The target was a DUF4252 domain-containing protein from Velamenicoccus archaeovorus, or possibly one domain of it. Its site spanned a set of strands and the neighbouring helices and loops, with hydrophobic side chains lying among charged ones. The binder was a 64-residue minibinder. All structures and binding effects described here were computed, and none was measured experimentally.

Target sequence: MGVAAILVLTGCARQDDVTFARQVVTDMTRGRYAVRKLIDWPNFVAFEKSVGSEYNALPNAEEKQNYERSFIDSFKKGFREQKGSMKAFTGWRLFSRKDPDLRIVAADLAGGKIIFFVAVKSERGKRKIVELKLMQVLDAEKFKAYEEEMKK

Starting binder sequence: MKVPVPETRASALLDEINDYAVEHGLVDPDSPEVKAWARMFLGPAADDTETTSERRERRLAARR

In silico complex, binder last:
Amino acid sequence: MGVAAILVLTGCARQDDVTFARQVVTDMTRGRYAVRKLIDWPNFVAFEKSVGSEYNALPNAEEKQNYERSFIDSFKKGFREQKGSMKAFTGWRLFSRKDPDLRIVAADLAGGKIIFFVAVKSERGKRKIVELKLMQVLDAEKFKAYEEEMKK
Amino acid sequence: MKVPVPETRASALLDEINDYAVEHGLVDPDSPEVKAWARMFLGPAADDTETTSERRERRLAARR
Repeated sequence: MGVAAILVLTGCARQDDVTFARQVVTDMTRGRYAVRKLIDWPNFVAFEKSVGSEYNALPNAEEKQNYERSFIDSFKKGFREQKGSMKAFTGWRLFSRKDPDLRIVAADLAGGKIIFFVAVKSERGKRKIVELKLMQVLDAEKFKAYEEEMKK
Repeated sequence: MKVPVPETRASALLDEINDYAVEHGLVDPDSPEVKAWARMFLGPAADDTETTSERRERRLAARR
């Protein structure tokens, strides 16, 4: 139990980041406004869009909160209009833990042809999403080898 | 027109991943399919974003 328990606890910590990322994305696709507290809005980047830049330009907290809700509503609306399903996201896993306070979580889309990345920032035990990114895989075997190196 | 992605620790880490992947031919930095998927989540706002290649070029040019 000693060595196995230590390794399991380390693995559970990695799974905690993965579970968090998956749940935040799920909540965003469902338009659950509470998720806005789990996003690092001033630094938030979504699919090459500097959401944080727009957010930071708003004049007050009320406008900022309205923006947060509007973004969540639009995310839900877009996902629903494209007949999206969380079942399309497979293989949720930790991609990088290079920095203990910044983890990259990944999921596969389109059978692994598209990788969906979630950057999870941790500050004082609280997790927030700070970036969402997509990449189209050209060489699955080499990409998988690269991914295995990042996990070490 | 297109607002650049700011330099943060998260963007830097994802840029490192992207740079390696592009340099080694692992990913398509100008994928129209990526843009189409982004449109699912952002709607028309995705049309105002940089491509991954544009983000990389801007970042590299700024560091010359």

Each step introduced mutations into the working design, the best binder up to that point, and was judged against it. Mutated residues always belong to the binder, and the partners named for them belong to the target.

The first step combined L13Q, S31K and E33S. L13, in the first helix, had packed against L102 and I104, S31 had hydrogen-bonded to Q136, and E33 had rested on I114. In terms of predicted binding, this was a large step backward. Q13 gained hydrogen bonds to S96 and D99, but K31 lost its own and S33 had no steady partner. The new bonds may have poorly repaid placing an amide against hydrophobic residues.

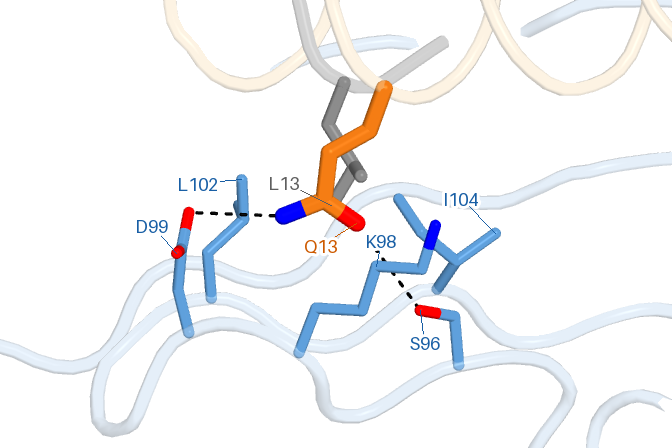
L13Q near target S96, K98, D99, L102 and I104, with the old side chain gray, the new one orange and target residues blue. Each close-up shows one of several predicted models, with close polar atoms joined by dashes; only those that persist from model to model count as bonds in the text.

Next came I17V, L26Q and T49I. I17 had lain against F95, I104, M135, Y146 and M150, and T49 against E48 and K49. The loop residue L26 had packed on K142, F143 and Y146, with backbone hydrogen bonds to L138 and D139. Together, the mutations were predicted to impair binding severely. I49 kept the same neighbours, but V17 no longer reached I104 or M150, and Q26 left both aromatic rings. Lost hydrophobic packing was the likely cost.

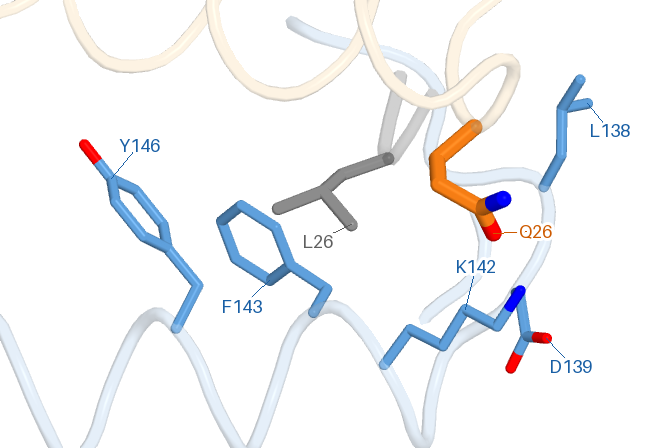
L26Q with target L138, D139, K142, F143 and Y146.

I17Y and N18R changed the same isoleucine and its neighbour, which had packed on K133 and M135. Modelled with the target, the variant seemed a much weaker binder. Y17 hydrogen-bonded to S96 but gave up I104, M135 and Y146, while R18 brought positive charge close to K133. Poorer fit and repulsion could both have contributed.

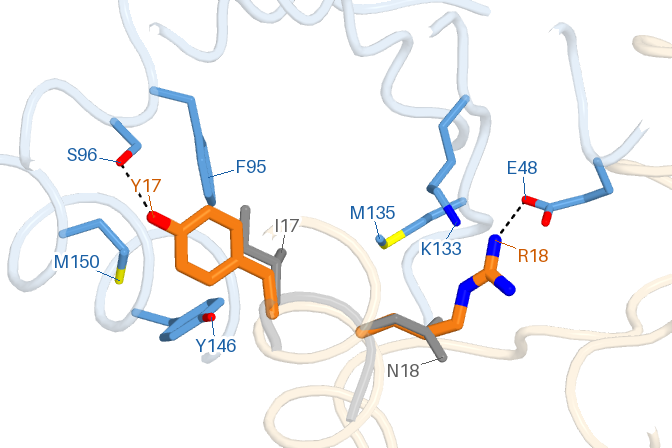
I17Y and N18R with target F95, S96, K133, M135, Y146 and M150.

S11K, L26H and R55H followed. S11 had grazed E131, L26 held its aromatic contacts, and R55, in the last helix, had formed salt bridges with E48 and E131. Predicted binding fell below that of the working design. K11 took over both salt bridges, but H55 scarcely reached E48 and H26 lost Y146. Relocating the positive charge apparently did not make up for the other changes.

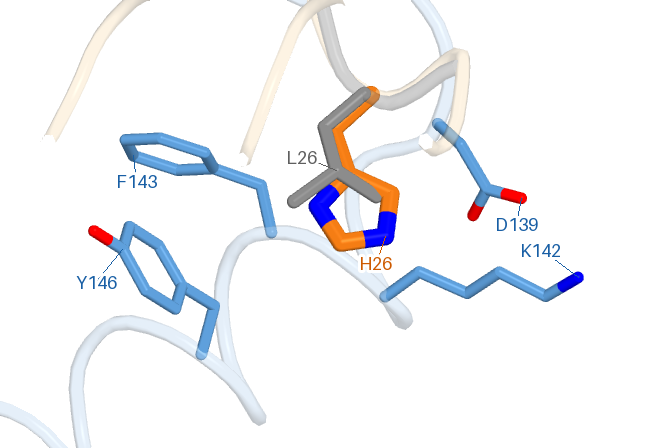
L26H with target D139, K142, F143 and Y146.

L13R was paired with M40A. L13 had covered L102 and I104, while M40, in the second helix, had packed on F79 and Q82 and made a backbone hydrogen bond to F79. The pair improved predicted binding and entered the working design. R13 packed on I104 and K98, despite the latter's like charge, A40 retained only Q82, and binder R9 gained a salt bridge to target D101. Arginine's long stem may have suited this hydrophobic edge, though the contacts did not clearly explain the gain.

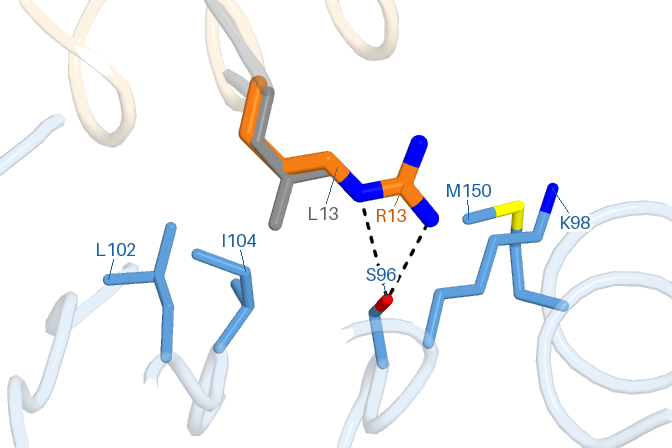
L13R with target S96, K98, L102, I104 and M150.

In the next step, E33S, A40L and A45E replaced residues touching I114, Q82 and K49, respectively. The modelled variant appeared to bind more weakly. E45 formed a salt bridge with K49, but L40 found no new partner and S33 only brushed the target. An exposed ion pair, competing with water, may have been worth too little to offset the lost packing.

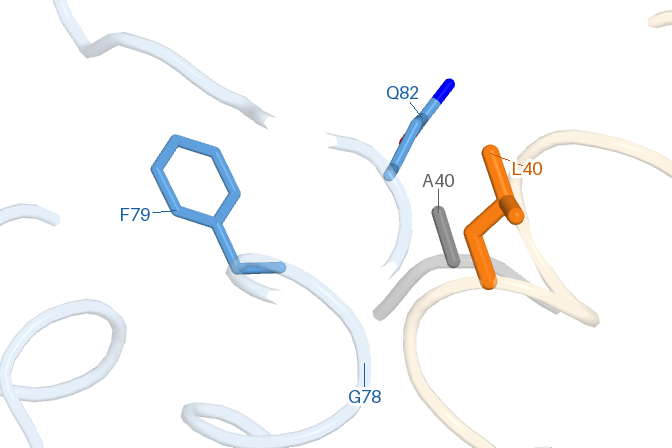
A40L with target G78, F79 and Q82.

S11T, A38K and T52S were then introduced. A38, in the second helix, had packed on F47, whereas S11 had only skimmed E131, and T52 likewise E48 and K133. For predicted binding this was an improvement, and all three were kept. K38 stayed on F47 and added a salt bridge to E48, S52 hydrogen-bonded to K133, and T11 remained peripheral. Lysine plausibly suited an aromatic ring beside an acid, although binder R55 lost its own bridge to E48 and no mutation was tested alone.

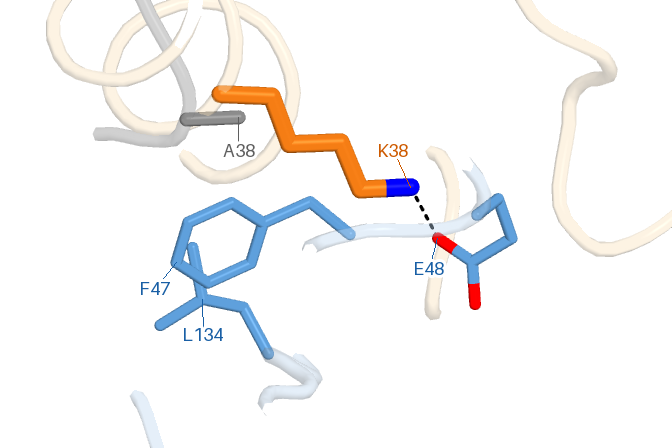
A38K with target F47, E48 and L134.

V5T, R9Q and E50G came next. V5, in the N-terminal loop, had packed on V45 and E48, R9 had paired with D99, and E50 had lightly touched E48. The combination was predicted to weaken binding sharply. Neither T5 nor Q9 held a steady contact, and G50 stayed marginal. The N-terminal segment seemed to have lost its grip, and glycine may have loosened its own loop.

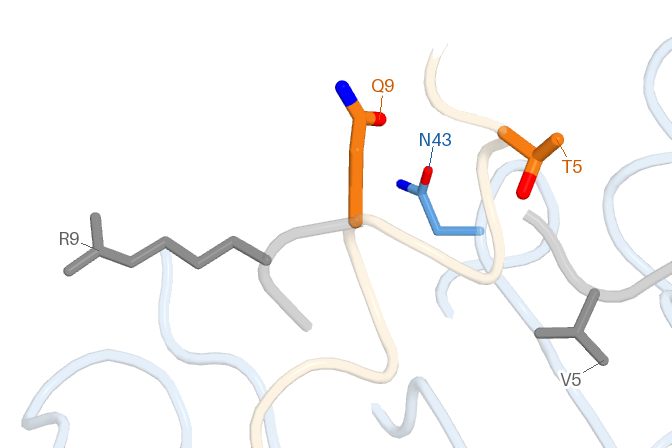
V5T and R9Q with target N43, the old binder laid onto the new pose.

A10V, A40H and T49D altered residues that had rested on V130, on G78 and Q82, and on E48 and K49, respectively. This variant was seemingly a weaker binder in the model. V10 kept its partner, H40 hydrogen-bonded to Q82 and the F79 backbone, and D49 formed a salt bridge with K49. However, binder V5 came away from target V45 and E48, which may have outweighed the polar gains.

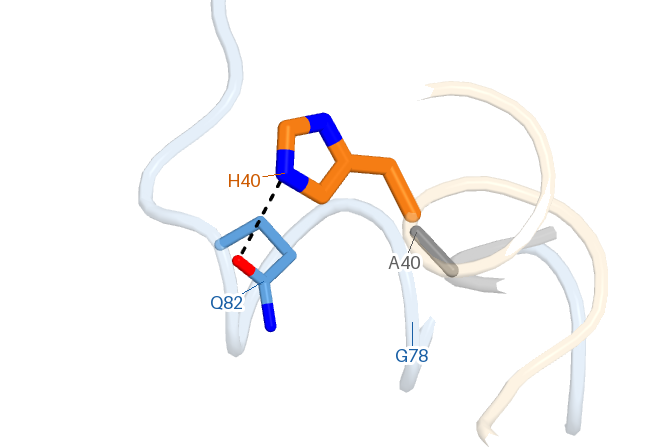
A40H with target G78 and Q82.

The following step made V22I, A40M and S52T. V22 had lacked a steady partner, A40 had sat against G78 and Q82, and S52 had hydrogen-bonded to K133. In predicted binding there was neither a clear gain nor a clear loss, and the working design stood. I22 reached M135, M40 regained F79, and T52 bonded to E48 instead. Binder W37 meanwhile left target F79 and Q82, so the changes may have cancelled.

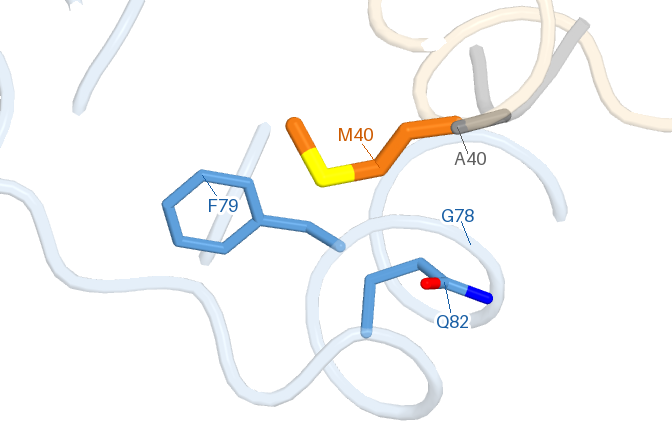
A40M with target G78, F79 and Q82.

P6E, R13E and V34P were tried together. P6 had grazed S50, R13 had lain on K98 and I104, and V34 had packed along L134, M135 and Q136. These mutations impaired computed binding. E6 found no partner, E13 hydrogen-bonded to S96 without forming a salt bridge to K98, and P34 kept the valine's contacts and added I114. Proline may have strained the second helix, and glutamate may have been ill suited to the vicinity of target D99.

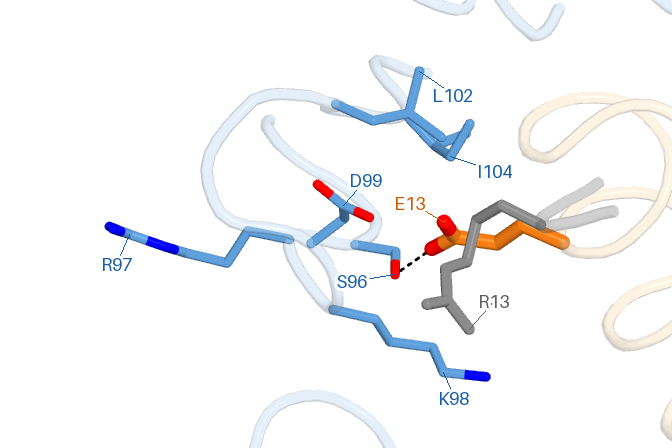
R13E with target S96, R97, K98, D99, L102 and I104.

R13S, L26S and V27H changed that arginine along with two loop residues, L26 on K142, F143 and Y146, and V27 on M135 and F143. The modelled complex suggested much weaker binding. S13 hardly reached the target, S26 lost all of the leucine's packing partners, and H27 kept only M135. A backbone bond to L138 survived, suggesting that the loop also needed its hydrophobic side chains.

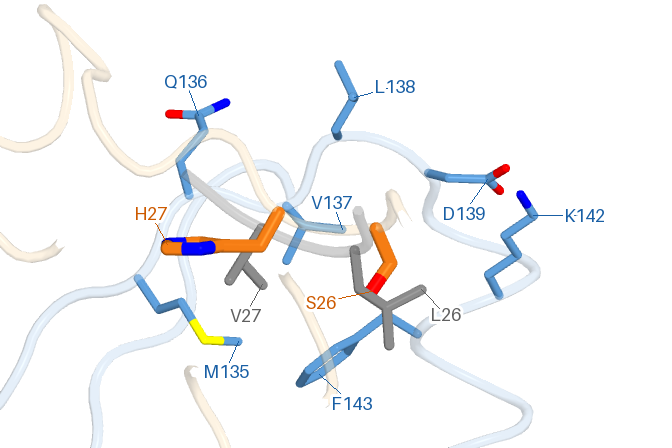
L26S and V27H with target M135, Q136, V137, L138, D139, K142 and F143.

Then came L14I, A40E and S52R. L14 had packed across the strands on I104, F117, E131 and K133, A40 on G78 and Q82, and S52 had bonded to K133. Predicted binding fell far behind the working design. R52 formed salt bridges with E48 and E131, though close to K133, and E40 made a backbone bond to F79. I14 lost F117, perhaps because a side chain branching nearer the backbone could not reach as deeply.

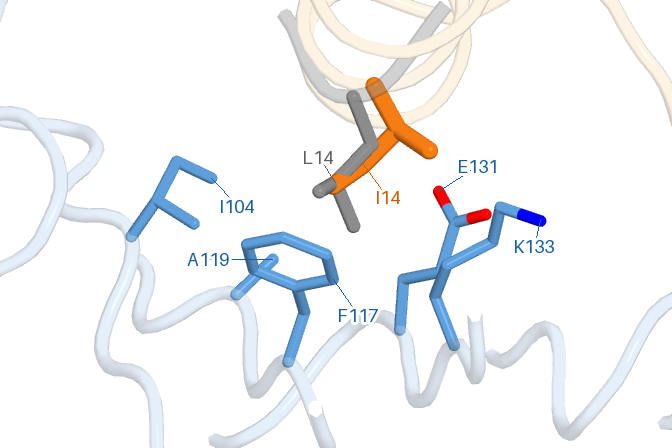
L14I with target I104, F117, A119, E131 and K133.

L14V, F41Y and L42F involved the same leucine and two residues of the second helix. F41 had nestled among F47, F75 and F79, and L42 had touched F47 and K49. The set was predicted to impair binding greatly. F42 added A46 and F71, but V14 lost both I104 and F117, and Y41 lost F79. Shortening one hydrophobic anchor while adding a hydroxyl to another probably outweighed the extra packing.

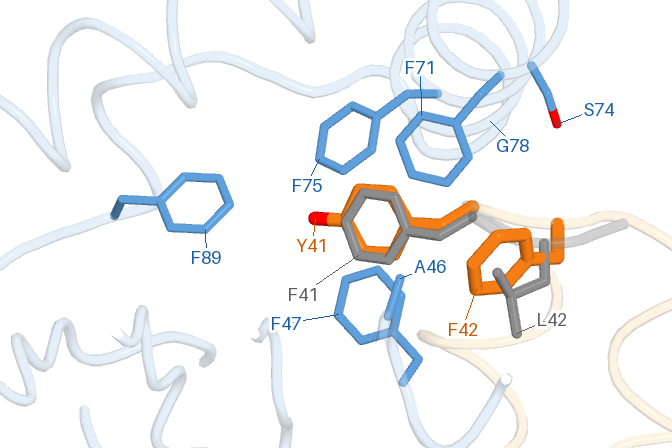
F41Y and L42F with target A46, F47, F71, S74, F75, G78 and F89.

R9P, N18S and T49V followed. R9 had formed a salt bridge with D99, N18 had packed on K133 and M135, and T49 on E48 and K49. In the model this variant seemed a stronger binder, and it became the working design. P9 and S18 made only glancing contact, V49 kept the threonine's partners, and binder V5 and R13 gained target S50 and L102, respectively. Proline near the start of the first helix may have steadied it, but the contacts offered no firm explanation.

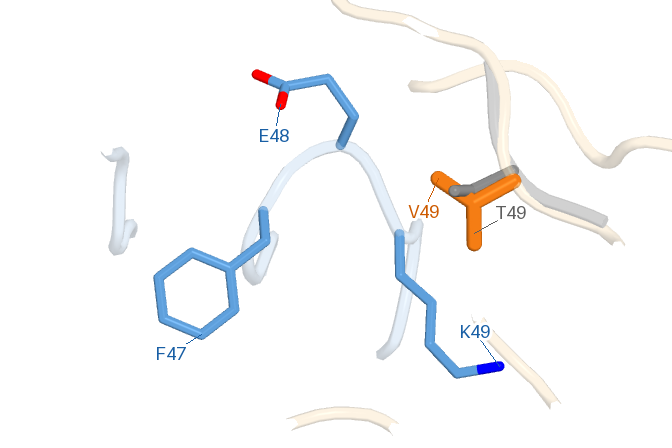
T49V with target F47, E48 and K49.

P9L, A10I and F41L were tested next. P9 had brushed L102, A10 had rested on V130, and F41 had joined its aromatic cluster, with a backbone bond to S74. This was a large loss in predicted binding. I10 added L102 and K121, but L9 had no partner and binder V5 lost its contacts. L41 stayed among the rings without the S74 bond. A displaced N-terminal segment and the loss of aromatic packing were both plausible causes.

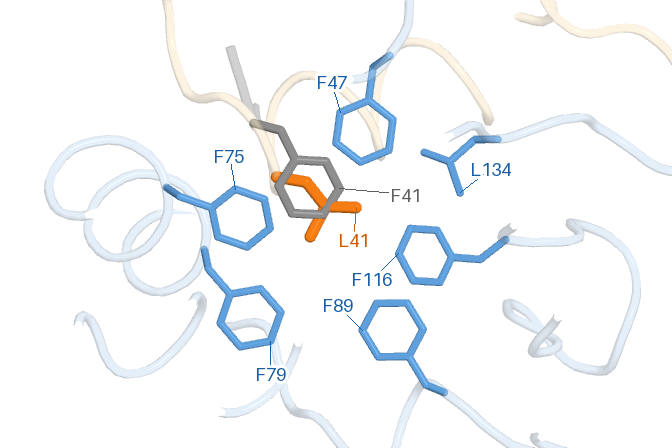
F41L with target F47, F75, F79, F89, F116 and L134.

I17Y was revisited, now with L26F. I17 had packed on F95, I104, F117 and M150, and L26 on K142, F143 and Y146. The two mutations reduced predicted binding. Y17 gained S96 and Y146 but lost F117, while F26 kept the leucine's partners and added D139. The contacts alone did not explain the decline, though rigid rings may have fitted less well than aliphatic chains.

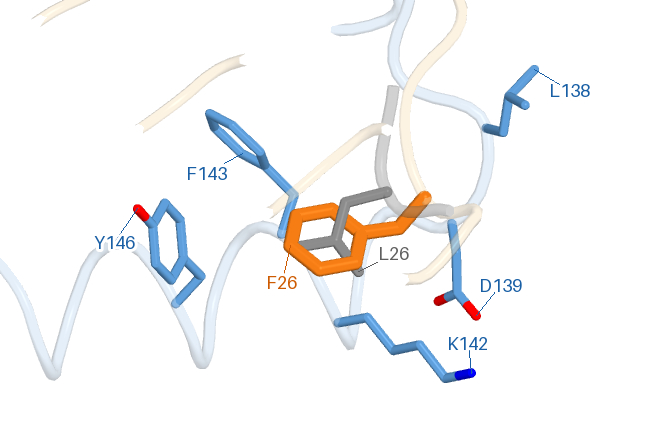
L26F with target L138, D139, K142, F143 and Y146.

Another step combined P6H, V34A and R55K. P6 had skimmed S50 and S53, V34 had packed on L134, M135 and Q136, and R55 had bridged E48 and E131. The variant appeared weaker when modelled with the target. H6 had no steady partner, A34 scarcely reached the strand, and K55 exchanged its salt bridges for hydrogen bonds to S50 and the E48 backbone. Lysine may have lacked the breadth that let arginine span both acids.

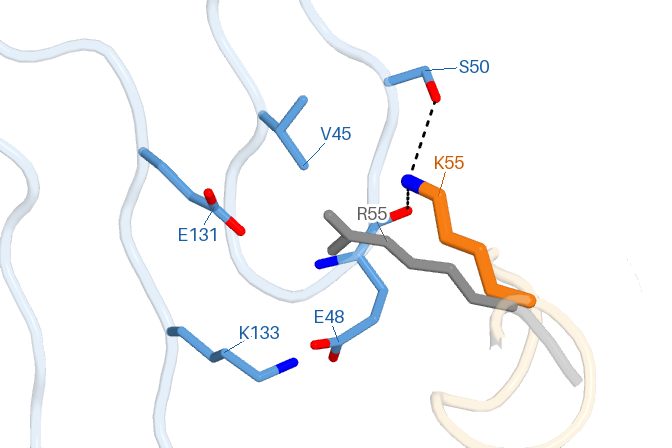
R55K with target V45, E48, S50, E131 and K133.

V5T, R13L and V49I were also combined. V5 had packed on V45, E48 and S50, and V49 on E48 and K49. R13 now lay on L102 and I104 and formed a salt bridge with D99. In predicted binding, this was a setback. T5 traded S50 for a hydrogen bond to the E48 backbone, I49 added nothing, and L13 kept the packing without the salt bridge. Binder R55 also lost its bridge to target E48, so weaker charge pairing was a likely cause.

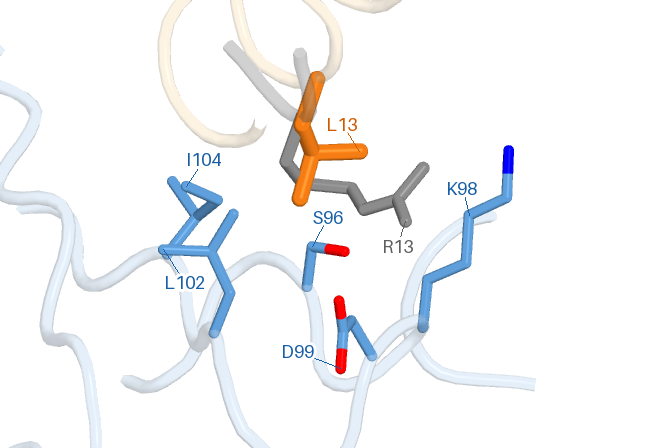
R13L with target S96, K98, D99, L102 and I104.

The best design overall therefore carried R9P, S11T, L13R, N18S, A38K, M40A, T49V and T52S. It was predicted to bind far better than the starting design, with a confidently modelled interface.

Its sequence was: MKVPVPETPATARLDEISDYAVEHGLVDPDSPEVKAWKRAFLGPAADDVETSSERRERRLAARR

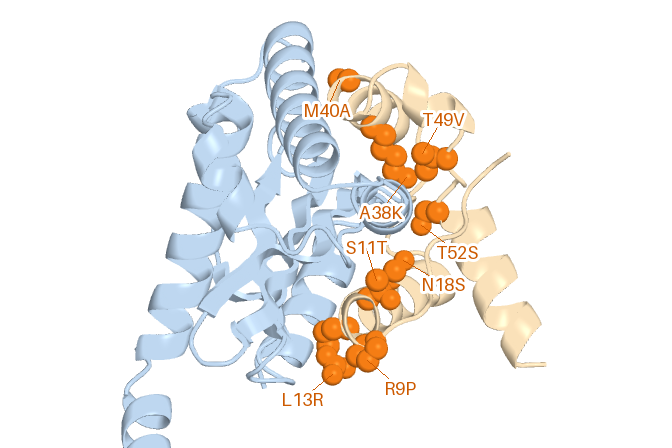
The whole final complex, with the target pale blue, the binder pale orange and side chains that differ from the start as orange spheres.

The predictions favored well-fitted hydrophobic side chains at the heart of the interface, although grouped mutations left individual contributions uncertain. Binder L14 and I17 covered target I104 and F117, L26 and V27 met F143, and V34 lay along L134 to Q136. Binder F41 sat among target F47, F75 and F79, with W37 alongside, while V5 held the N-terminal loop against V45. Backbone hydrogen bonds from binder L26 and D28 to target L138 and Q136 secured the central loop.

At the rim, the predictions favored long, basic side chains that could both pack and reach an acid: binder R13 for target D99, K38 for E48, and R55 for E48 and E131. Alanine sufficed at binder position 40, where methionine also seemed tolerable. They disfavored variants that shortened the hydrophobic anchors, made them polar, put larger rings at positions 17 and 26, or placed proline at 34. Extra salt bridges and hydrogen bonds did not rescue predicted binding when those anchors were disturbed.